# Single changes to a nanobody against a bacterial Ig-like domain

The surface covered by the nanobody (VHH) spanned strands and loops of the target, with a largely hydrophobic center bordered by arginines and lysines. The target was a HYDIN/VesB/CFA65-like Ig-like domain-containing protein from Syntrophorhabdaceae bacterium PtaU1.Bin034, possibly a single domain of it. All structures and binding outcomes were computed predictions, not measurements.

Target sequence: MLGKHTLAPHEKTSLTIIFNTAGLPGPFRKTATMGTKNPDQGELEVTIQGTVKEAPCAKIKATPRRIDLGGVSEGTAVRRKLTIANTGTLPLIITRIFMKSTGAAVHAASAQKPMTIAAGSEQTIECVITADRPKGQYQDAIMFESNAKNAPKGGYVIMVRNDGG

Starting nanobody: EVQLVESGGGVVQPGGSLRLSCVASRIVYSDDGMAWYRQTPGNQRDWLATIGDPEMTAYADSVKGRFTVSRDNAKNTVYLQMNSLRPEDTALYYCRDQDEDYWGQGTLVTVSS

Modelled complex:
Amino acid sequence: MLGKHTLAPHEKTSLTIIFNTAGLPGPFRKTATMGTKNPDQGELEVTIQGTVKEAPCAKIKATPRRIDLGGVSEGTAVRRKLTIANTGTLPLIITRIFMKSTGAAVHAASAQKPMTIAAGSEQTIECVITADRPKGQYQDAIMFESNAKNAPKGGYVIMVRNDGG
Amino acid sequence: EVQLVESGGGVVQPGGSLRLSCVASRIVYSDDGMAWYRQTPGNQRDWLATIGDPEMTAYADSVKGRFTVSRDNAKNTVYLQMNSLRPEDTALYYCRDQDEDYWGQGTLVTVSS
């Protein structure tokens, strides 16, 4: 943003450019163009370039990416295994693993007793999932609350169905 | 390296609609999910929707019923159809592959009267 839109002769102003580098490691190049009313210069171009280095962080990767409960009757609890990997360089700290539709925990991890996975390691857990709607109508997701950079605010999901496939 | 390019943002009045596109630069090996997020200044990115294969979808409560995620695998493209837009939907919108730690540059949506 320009500090002023109109300048007297020889007056100076500032230009503030905000570039969000989160999640964008590697080289970047951005150009901003400003129009002027100066008949000798119609447009001014400012280029910002450089390289964004990835900061140390925790990252989550869970498998399988989808779960089918096997066509069980509504209300049946089913056990399924998940393997949770930390593909980052800092400890992955998980404070909640839960069903999106109900908020019900599917694992004991909590803010008071979190699940911690060291960098480059993985852990297999067992989740208990109940289909709470008729077969074929059930679609839900398992979500994670964690410090994973790649999954802010529960954006990493494992899809869950009950189709019997 | 896979790059994702969001587009379709713009200025729209409350109640209006926009369709965002997310095009991958080459075939993405992860079939497990493409997700949409949005971000306002000074805040973390908020998850909005995820689409898996074959069209399993999940939505944040704040957008369920108003936003629809879809994909066209032949075009390596994921869409976000946004209806009934509100001023609070004003944000920079991002797509990403759920298993990768890189984000597109985003597309700006402004909802104002």
């Amino acid at each position: 943003m320009l500090g002023k839109h109109t300048l007297a002769p020889h007056e100076k102003t500032s230009l503030t450019i905000i570039f969000n580098t989160a999640g964008l490691p590697g080289p970047f190049r951005k150009t901003a163009t400003m129009g002027t009313k100066n008949p000798d210069q119609g447009e001014l171009e400012v280029t910002i370039q450089g390289t964004v280095k990835e900061a140390p962080c925790a990252k989550i990767k869970a498998t399988p990416r989808r779960i089918d409960l096997g066509g069980v009757s509504e209300g049946t609890a089913v056990r399924r295994k998940l393997t949770i990997a930390n593909t980052g360089t800092l400890p992955l700290i998980i404070t909640r693993i839960f069903m999106k539709s109900t908020g019900a925990a599917v694992h004991a991890a909590s803010a008071q007793k979190p699940m911690t996975i060291a960098a480059g390691s993985e852990q297999t857990i067992e989740c208990v999932i109940t289909a709470d709607r008729p077969k074929g109508q059930y679609q839900d997701a398992i979500m994670f609350e964690s410090n994973a950079k790649n999954a802010p605010k529960g954006g990493y999901v494992i899809m869950v169905r009950n189709d019997g496939g | 390296e896979v790059q994702l390019v969001e587009s379709g943002g713009g200025v729209v009045q409350p109640g209006g609609s926009l369709r965002l596109s997310c095009v991958a630069s080459r075939i993405v090996y992860s079939d497990d999910g493409m997700a949409w997020y949005r971000q306002t200044p000074g805040n973390q990115r908020d998850w909005l929707a995820t689409i898996g294969d074959p069209e399993m979808t999940a939505y944040a409560d704040s957008v369920k019923g108003r936003f629809t995620v879809s994909r066209d695998n032949a075009k390596n493209t994921v869409y976000l159809q946004m209806n009934s837009l509100r001023p609070e939907d004003t944000a920079l919108y991002y797509c990403r592959d759920q298993d990768e730690d890189y984000w597109g540059q985003g597309t700006l949506v402004t909802v104002s009267s």

Residues were numbered sequentially along each chain, without an antibody numbering scheme. At the outset, the binder's CDR2 and neighboring framework lay over target M143, V157 and M159, while CDR1 and CDR3 met target R65. Each mutant carried one change and was compared with the working design, the best design up to that point.

## 1. D32F

D32F in CDR1 was predicted to leave binding about level with the starting design. The aspartate had rested against target R65, forming a salt bridge and a backbone hydrogen bond with it. Phenylalanine kept only the packing. An aromatic ring can lie favorably against arginine, which may have offset the lost polar bonds. The change was not kept.

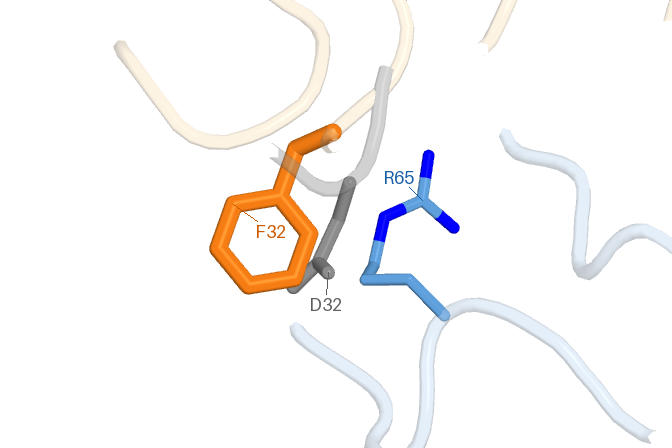
D32F beside target R65, with the old side chain in gray, the new one in orange and the target in blue. Throughout, dashed lines are the polar contacts of just the one model drawn; the discussion ignores those that don't recur across predictions.

## 2. P54E

P54E in CDR2 was expected to improve binding. Proline had only grazed target R66, whereas glutamate formed salt bridges with both R66 and R161. Reaching these arginines with a longer side chain apparently outweighed the loss of a backbone hydrogen bond between binder D53 and target R66. This mutant became the working design.

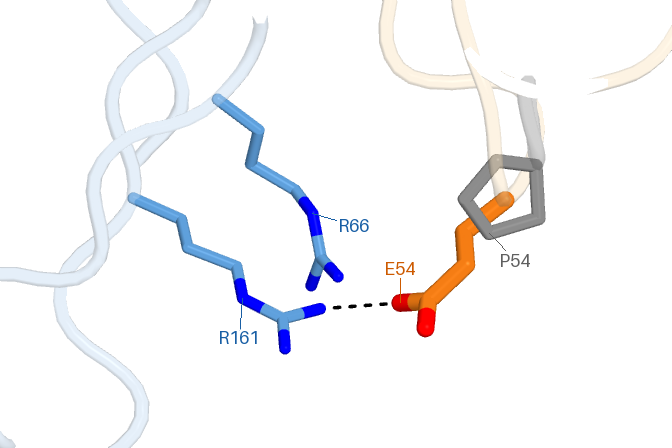
P54E with target R66 and R161.

## 3. D99S

In the D99S mutant, predicted recognition of the target was poorer than in the working design. The CDR3 aspartate had formed a salt bridge with target R65, hydrogen-bonded to Y156 and lain against K61 and Y156. Serine, shorter and uncharged, retained only a marginal contact with K61. The loss of charge and reach probably explained the decline, and D99 stayed.

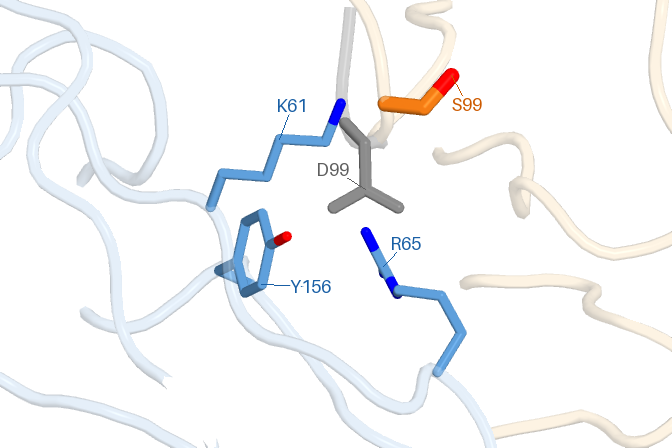
D99S with target K61, R65 and Y156.

## 4. G33L

G33L in CDR1 was predicted to make the binder more potent at binding. Glycine, having no side chain, had scarcely met target R65, while leucine settled against it. The long stem of arginine offers nonpolar surface, and covering it was a plausible source of the gain. Binder W47 and W103 lost contact with target V157 and P152, respectively. L33 joined E54 in the working design.

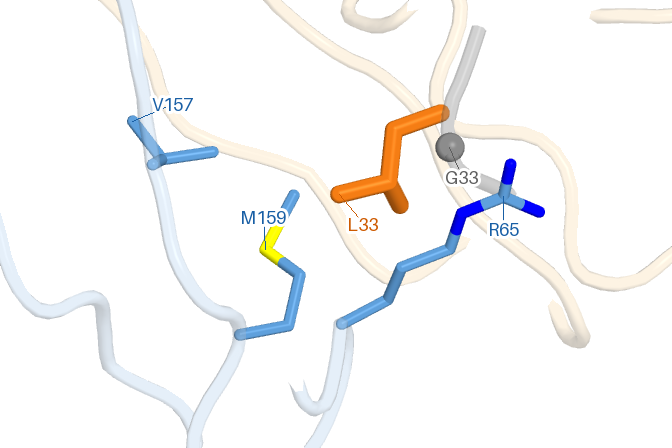
G33L with target R65, V157 and M159.

## 5. L33F

Modelling of L33F suggested essentially unchanged binding. Phenylalanine preserved leucine's contact with target R65 and extended to V157 and M159, but binder D32 lost its salt bridge to R65. The added hydrophobic contact and the lost charge pair may have cancelled out. Leucine was retained.

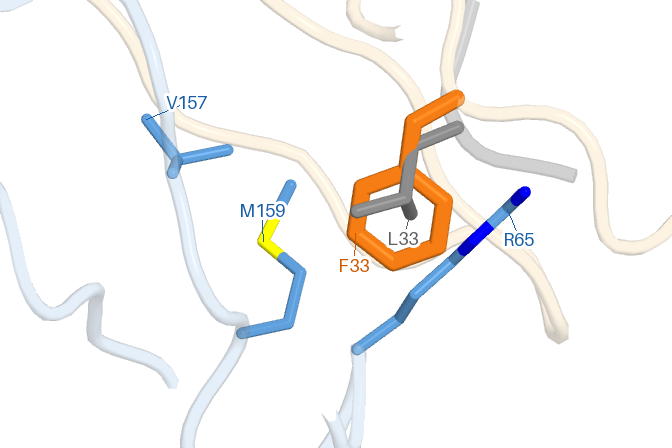
L33F with target R65, V157 and M159.

## 6. A58V

With A58V in CDR2, predicted affinity improved. Alanine had reached only target M159, whereas valine also contacted K100, A141 and V157. Binder L33 gained contact with M159 as well. The two extra methyl groups appeared to fill space over the target's hydrophobic center, and V58 was carried forward with L33 and E54.

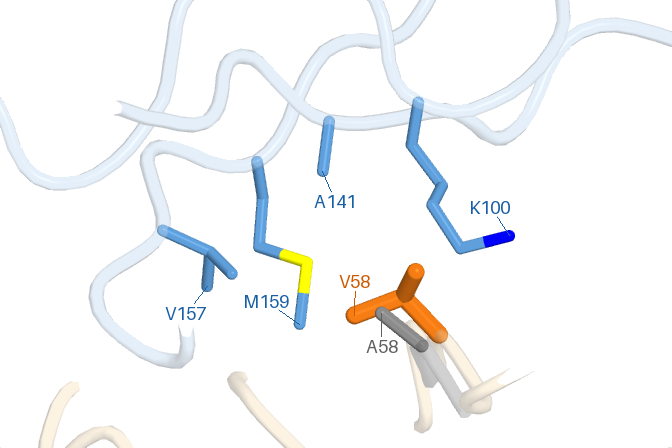
A58V with target K100, A141, V157 and M159.

## 7. E100S

E100S in CDR3 left computed binding roughly flat. Neither glutamate nor serine made a persistent contact with the target, consistent with a position that contributed little directly. Binder D46 and D101 lost their packing against target K153 and K59, respectively, at no evident cost. The change was set aside.

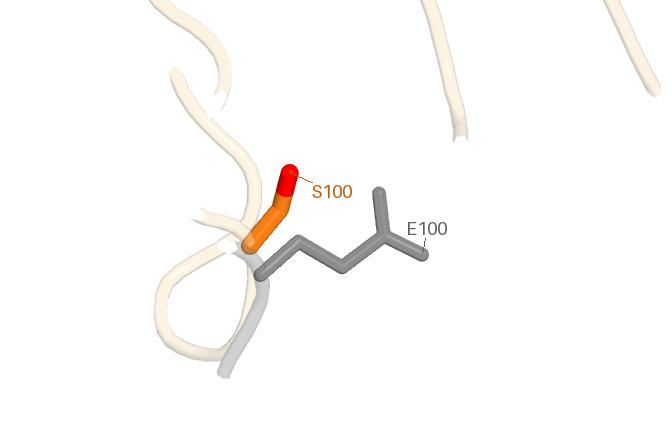
E100S, with no target residue near enough to be drawn.

## 8. M56V

M56V in CDR2 was expected to weaken binding. Methionine had stretched across target R66, M159, V160 and R161. Valine kept M159 and met Q139 but lost the rest, and binder V58 lost contact with target V157. A short, branched side chain probably covered too little of this surface. M56 remained.

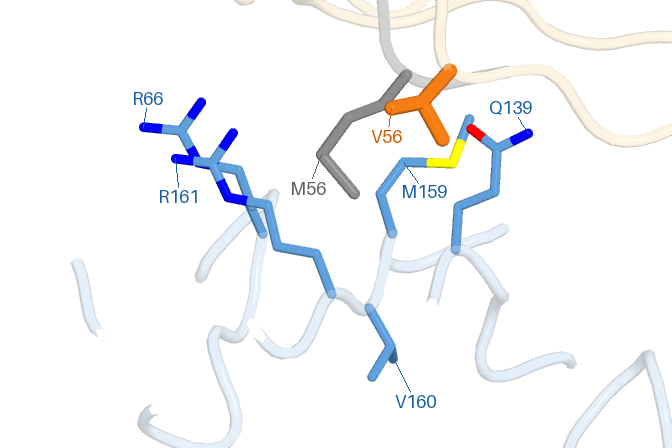
M56V with target R66, Q139, M159, V160 and R161.

## 9. V28L

In the V28L mutant, modelled recognition about equalled that of the working design. This CDR1 position had no stable target contact with either residue, so the larger side chain presumably had nothing further to bury at the interface. Valine was kept.

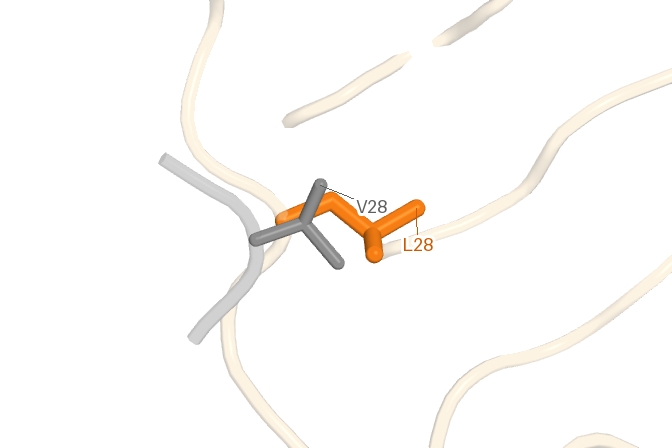
V28L, with no target residue within drawing range.

## 10. R96L

R96L in CDR3 was predicted to leave the binder about equally potent. Arginine had hydrogen-bonded to the backbone of target N150, which leucine only brushed. Binder D99 lost its contacts with target Y156 but gained a backbone hydrogen bond to K61, and binder M56 lost target V160. Meanwhile, binder Q44 and W47 gained contact with target K153 and V157, respectively. These gains may have balanced the losses, and the change was not adopted.

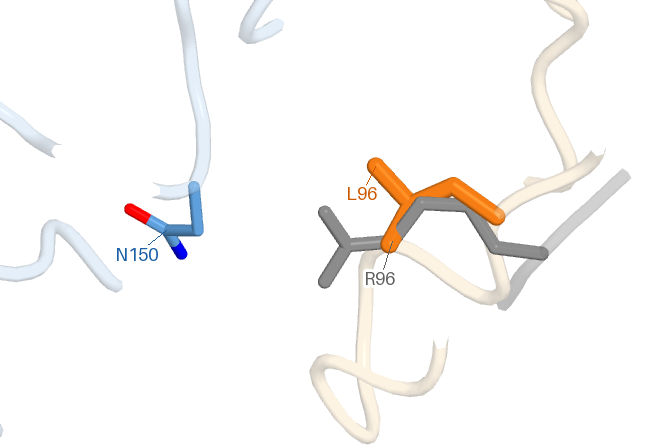
R96L with target N150.

## 11. M56F

The prediction for M56F suggested little change in binding. Phenylalanine gave up methionine's contacts with target R66, V160 and R161, and instead lay against Q139, D140, V157 and M159. Binder D53 gained a salt bridge to target R161, while binder D31 lost one to R65 and binder T50 and V58 each lost some packing. Taken with M56V, this implied that sufficient bulk at position 56 mattered more than its exact partners. Methionine stayed in place.

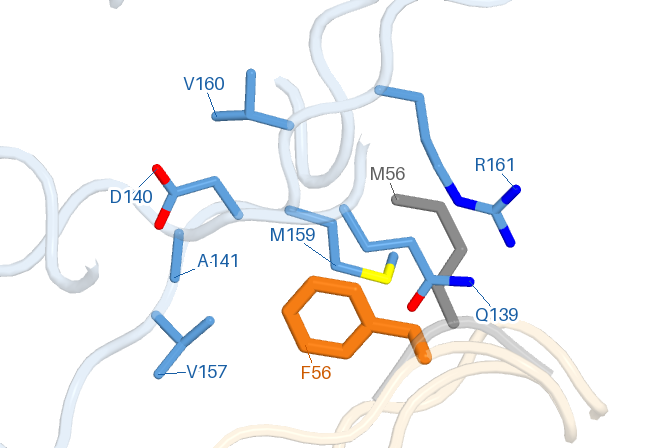
M56F with target Q139, D140, A141, V157, M159, V160 and R161.

## 12. Q98M

With Q98M in CDR3, predicted affinity worsened sharply. Glutamine had lain against target Y156 and hydrogen-bonded to the backbone of V157. Methionine kept Y156, contacted A151 and G155 and made a backbone hydrogen bond with N150, but the V157 bond disappeared. Binder L33, D46 and M56 also lost packing against target M159, K153 and V160, respectively.

Methionine resembles glutamine in length but lacks its amide. The spread of the losses suggested that the amide's bond to the target backbone helped to position the whole binder. Q98 was retained.

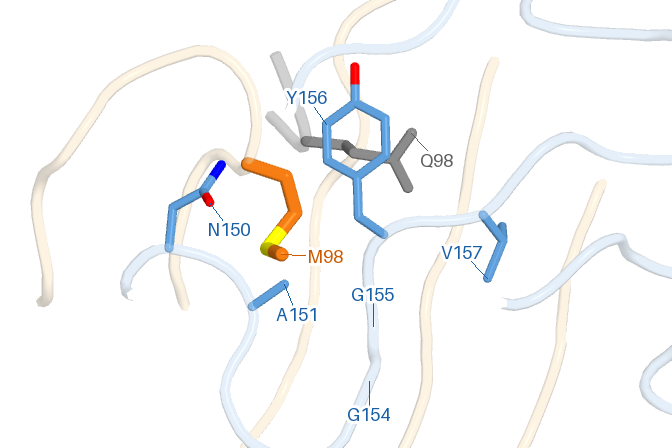
Q98M with target N150, A151, G154, G155, Y156 and V157.

## 13. D31E

D31E in CDR1 left predicted binding near that of the working design. Glutamate preserved the backbone hydrogen bond to target R65 but not aspartate's salt bridge, and binder E54 came close to the similarly charged target D163. The bridge may have been dispensable because binder D32 and D99 also paired with R65. The change was not kept.

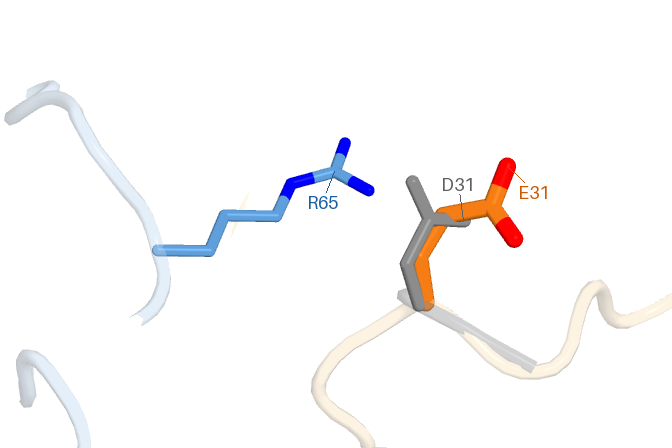
D31E with target R65.

## 14. L33R

L33R was expected to leave binding much as it was. Leucine had contacted target R65 and M159. Arginine lay against R65 and Y156 and formed hydrogen bonds to Y156 and the backbones of A62 and V157, but it placed a positive charge beside R65. Binder D99 exchanged its Y156 contacts for contacts with target K61 and R65, binder W47 regained target V157, and binder E55 lost its backbone hydrogen bond to target Q139.

The new bonds may have compensated for the repulsion. Similar outcomes for leucine, phenylalanine and arginine suggested that filling the space left by glycine was what counted. L33 remained.

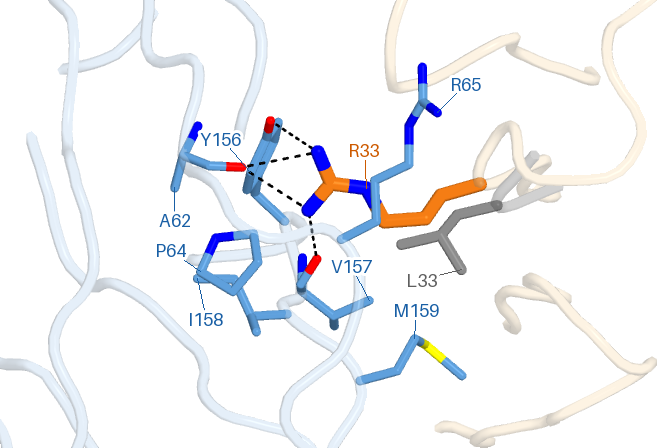
L33R with target A62, P64, R65, Y156, V157, I158 and M159.

## 15. E55H

In the E55H mutant, computed recognition was comparable to that of the working design. Both residues at this CDR2 position made a backbone hydrogen bond with target Q139, an interaction that probably depended little on the side chain. Binder L33 lost its packing against target R65 without an apparent penalty. Glutamate was kept.

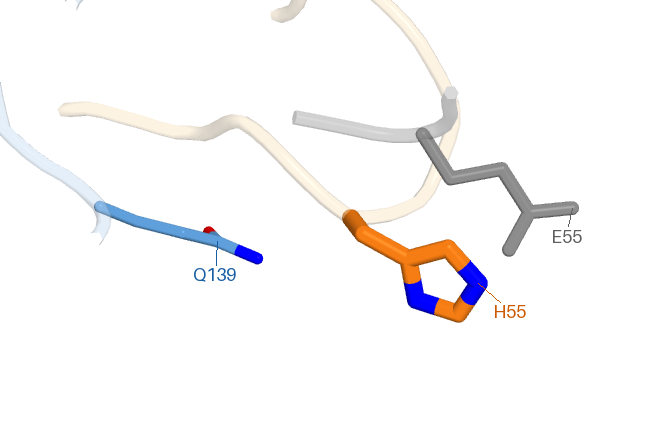
E55H with target Q139.

## 16. D53Q

D53Q in CDR2 was predicted to leave binding potency about the same. Aspartate's salt bridge to target R66 gave way to a faint contact, and binder E55 lost its backbone hydrogen bond to target Q139. The contacts did not explain why these losses were tolerated. The working design kept D53.

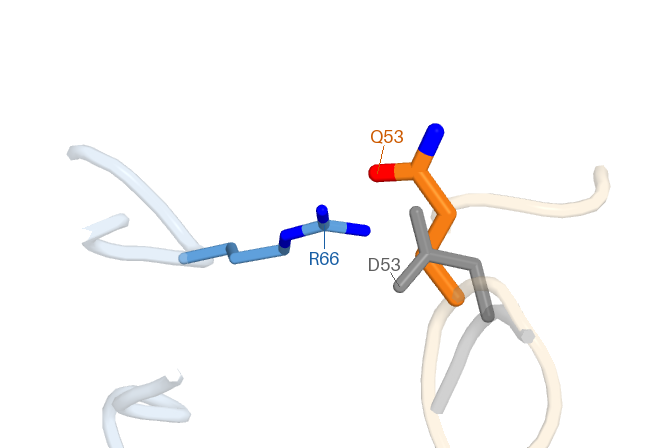
D53Q with target R66.

## 17. E54Y

Modelling of binder E54Y indicated similar binding. Glutamate, by then bridging only to target R161, was replaced by a tyrosine that lay against both R66 and R161. Binder E55 again lost its bond to target Q139. The earlier gain over proline therefore seemed to reflect a side chain able to engage these arginines, whether through charge or an aromatic ring. Glutamate was retained.

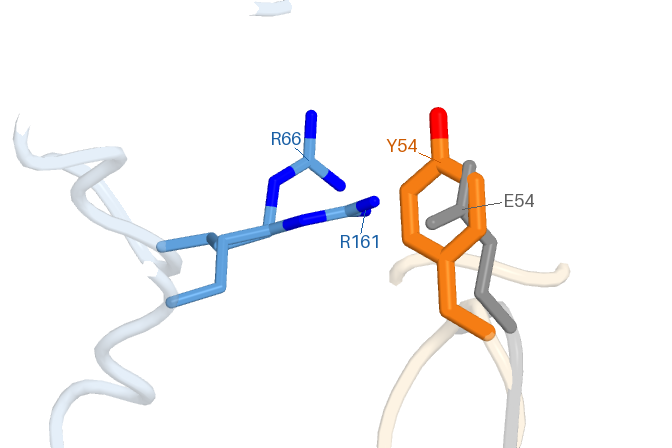
Binder E54Y with target R66 and R161.

## 18. E100D

With E100D, predicted affinity was maintained. Like glutamate and serine at this position, aspartate made no lasting target contact. An unfavorable approach between binder D101 and target E54, both negatively charged, disappeared without evident benefit. The change was not adopted.

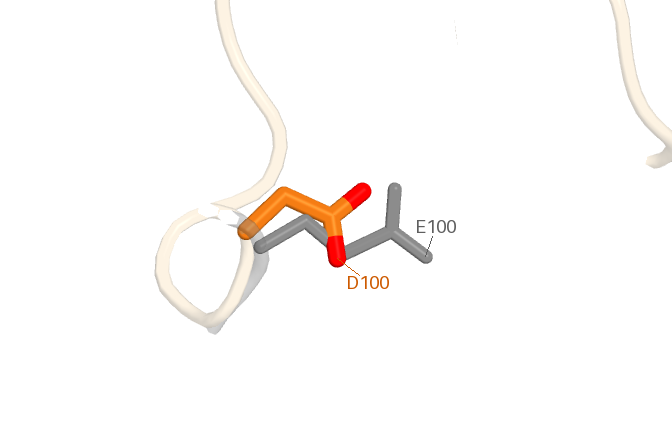
E100D, with no target residue close enough to appear.

## The final design

The best design overall was the mutant from trial 6, which combined G33L, P54E and A58V. It was predicted to bind far better than the starting nanobody, and its interface was modelled with confidence.

Final nanobody: EVQLVESGGGVVQPGGSLRLSCVASRIVYSDDLMAWYRQTPGNQRDWLATIGDEEMTVYADSVKGRFTVSRDNAKNTVYLQMNSLRPEDTALYYCRDQDEDYWGQGTLVTVSS

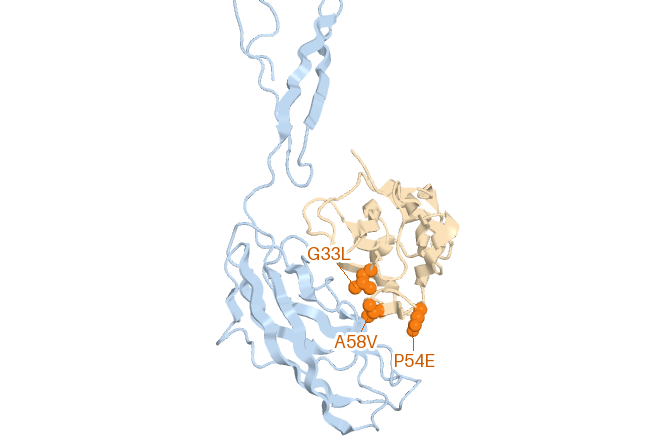
The final complex, with the target in pale blue, the binder in pale orange and the side chains that differ from the start as orange spheres.

## What the predictions favored against this target

The predictions favored close coverage of the hydrophobic center around target V157 and M159. Valine suited binder position 58 better than alanine, and position 56 called for a large nonpolar residue such as methionine or phenylalanine. Framework residues Y37, W47 and D61 also contacted the target, but were not varied.

In CDR3, the predictions favored binder Q98, hydrogen-bonded to the backbone of target V157, and binder D99, paired with target R65. Along the basic border, they favored side chains with enough reach to meet the arginines: leucine, phenylalanine or arginine at binder position 33, and glutamate or tyrosine at position 54.

Binder positions 28, 31, 32, 53, 55, 96 and 100 tolerated the substitutions tried, even where a salt bridge was lost. The choices to avoid, on these predictions, were glycine at 33, proline at 54, shorter side chains at 56, 58 or 99 and, above all, methionine in place of the glutamine at 98.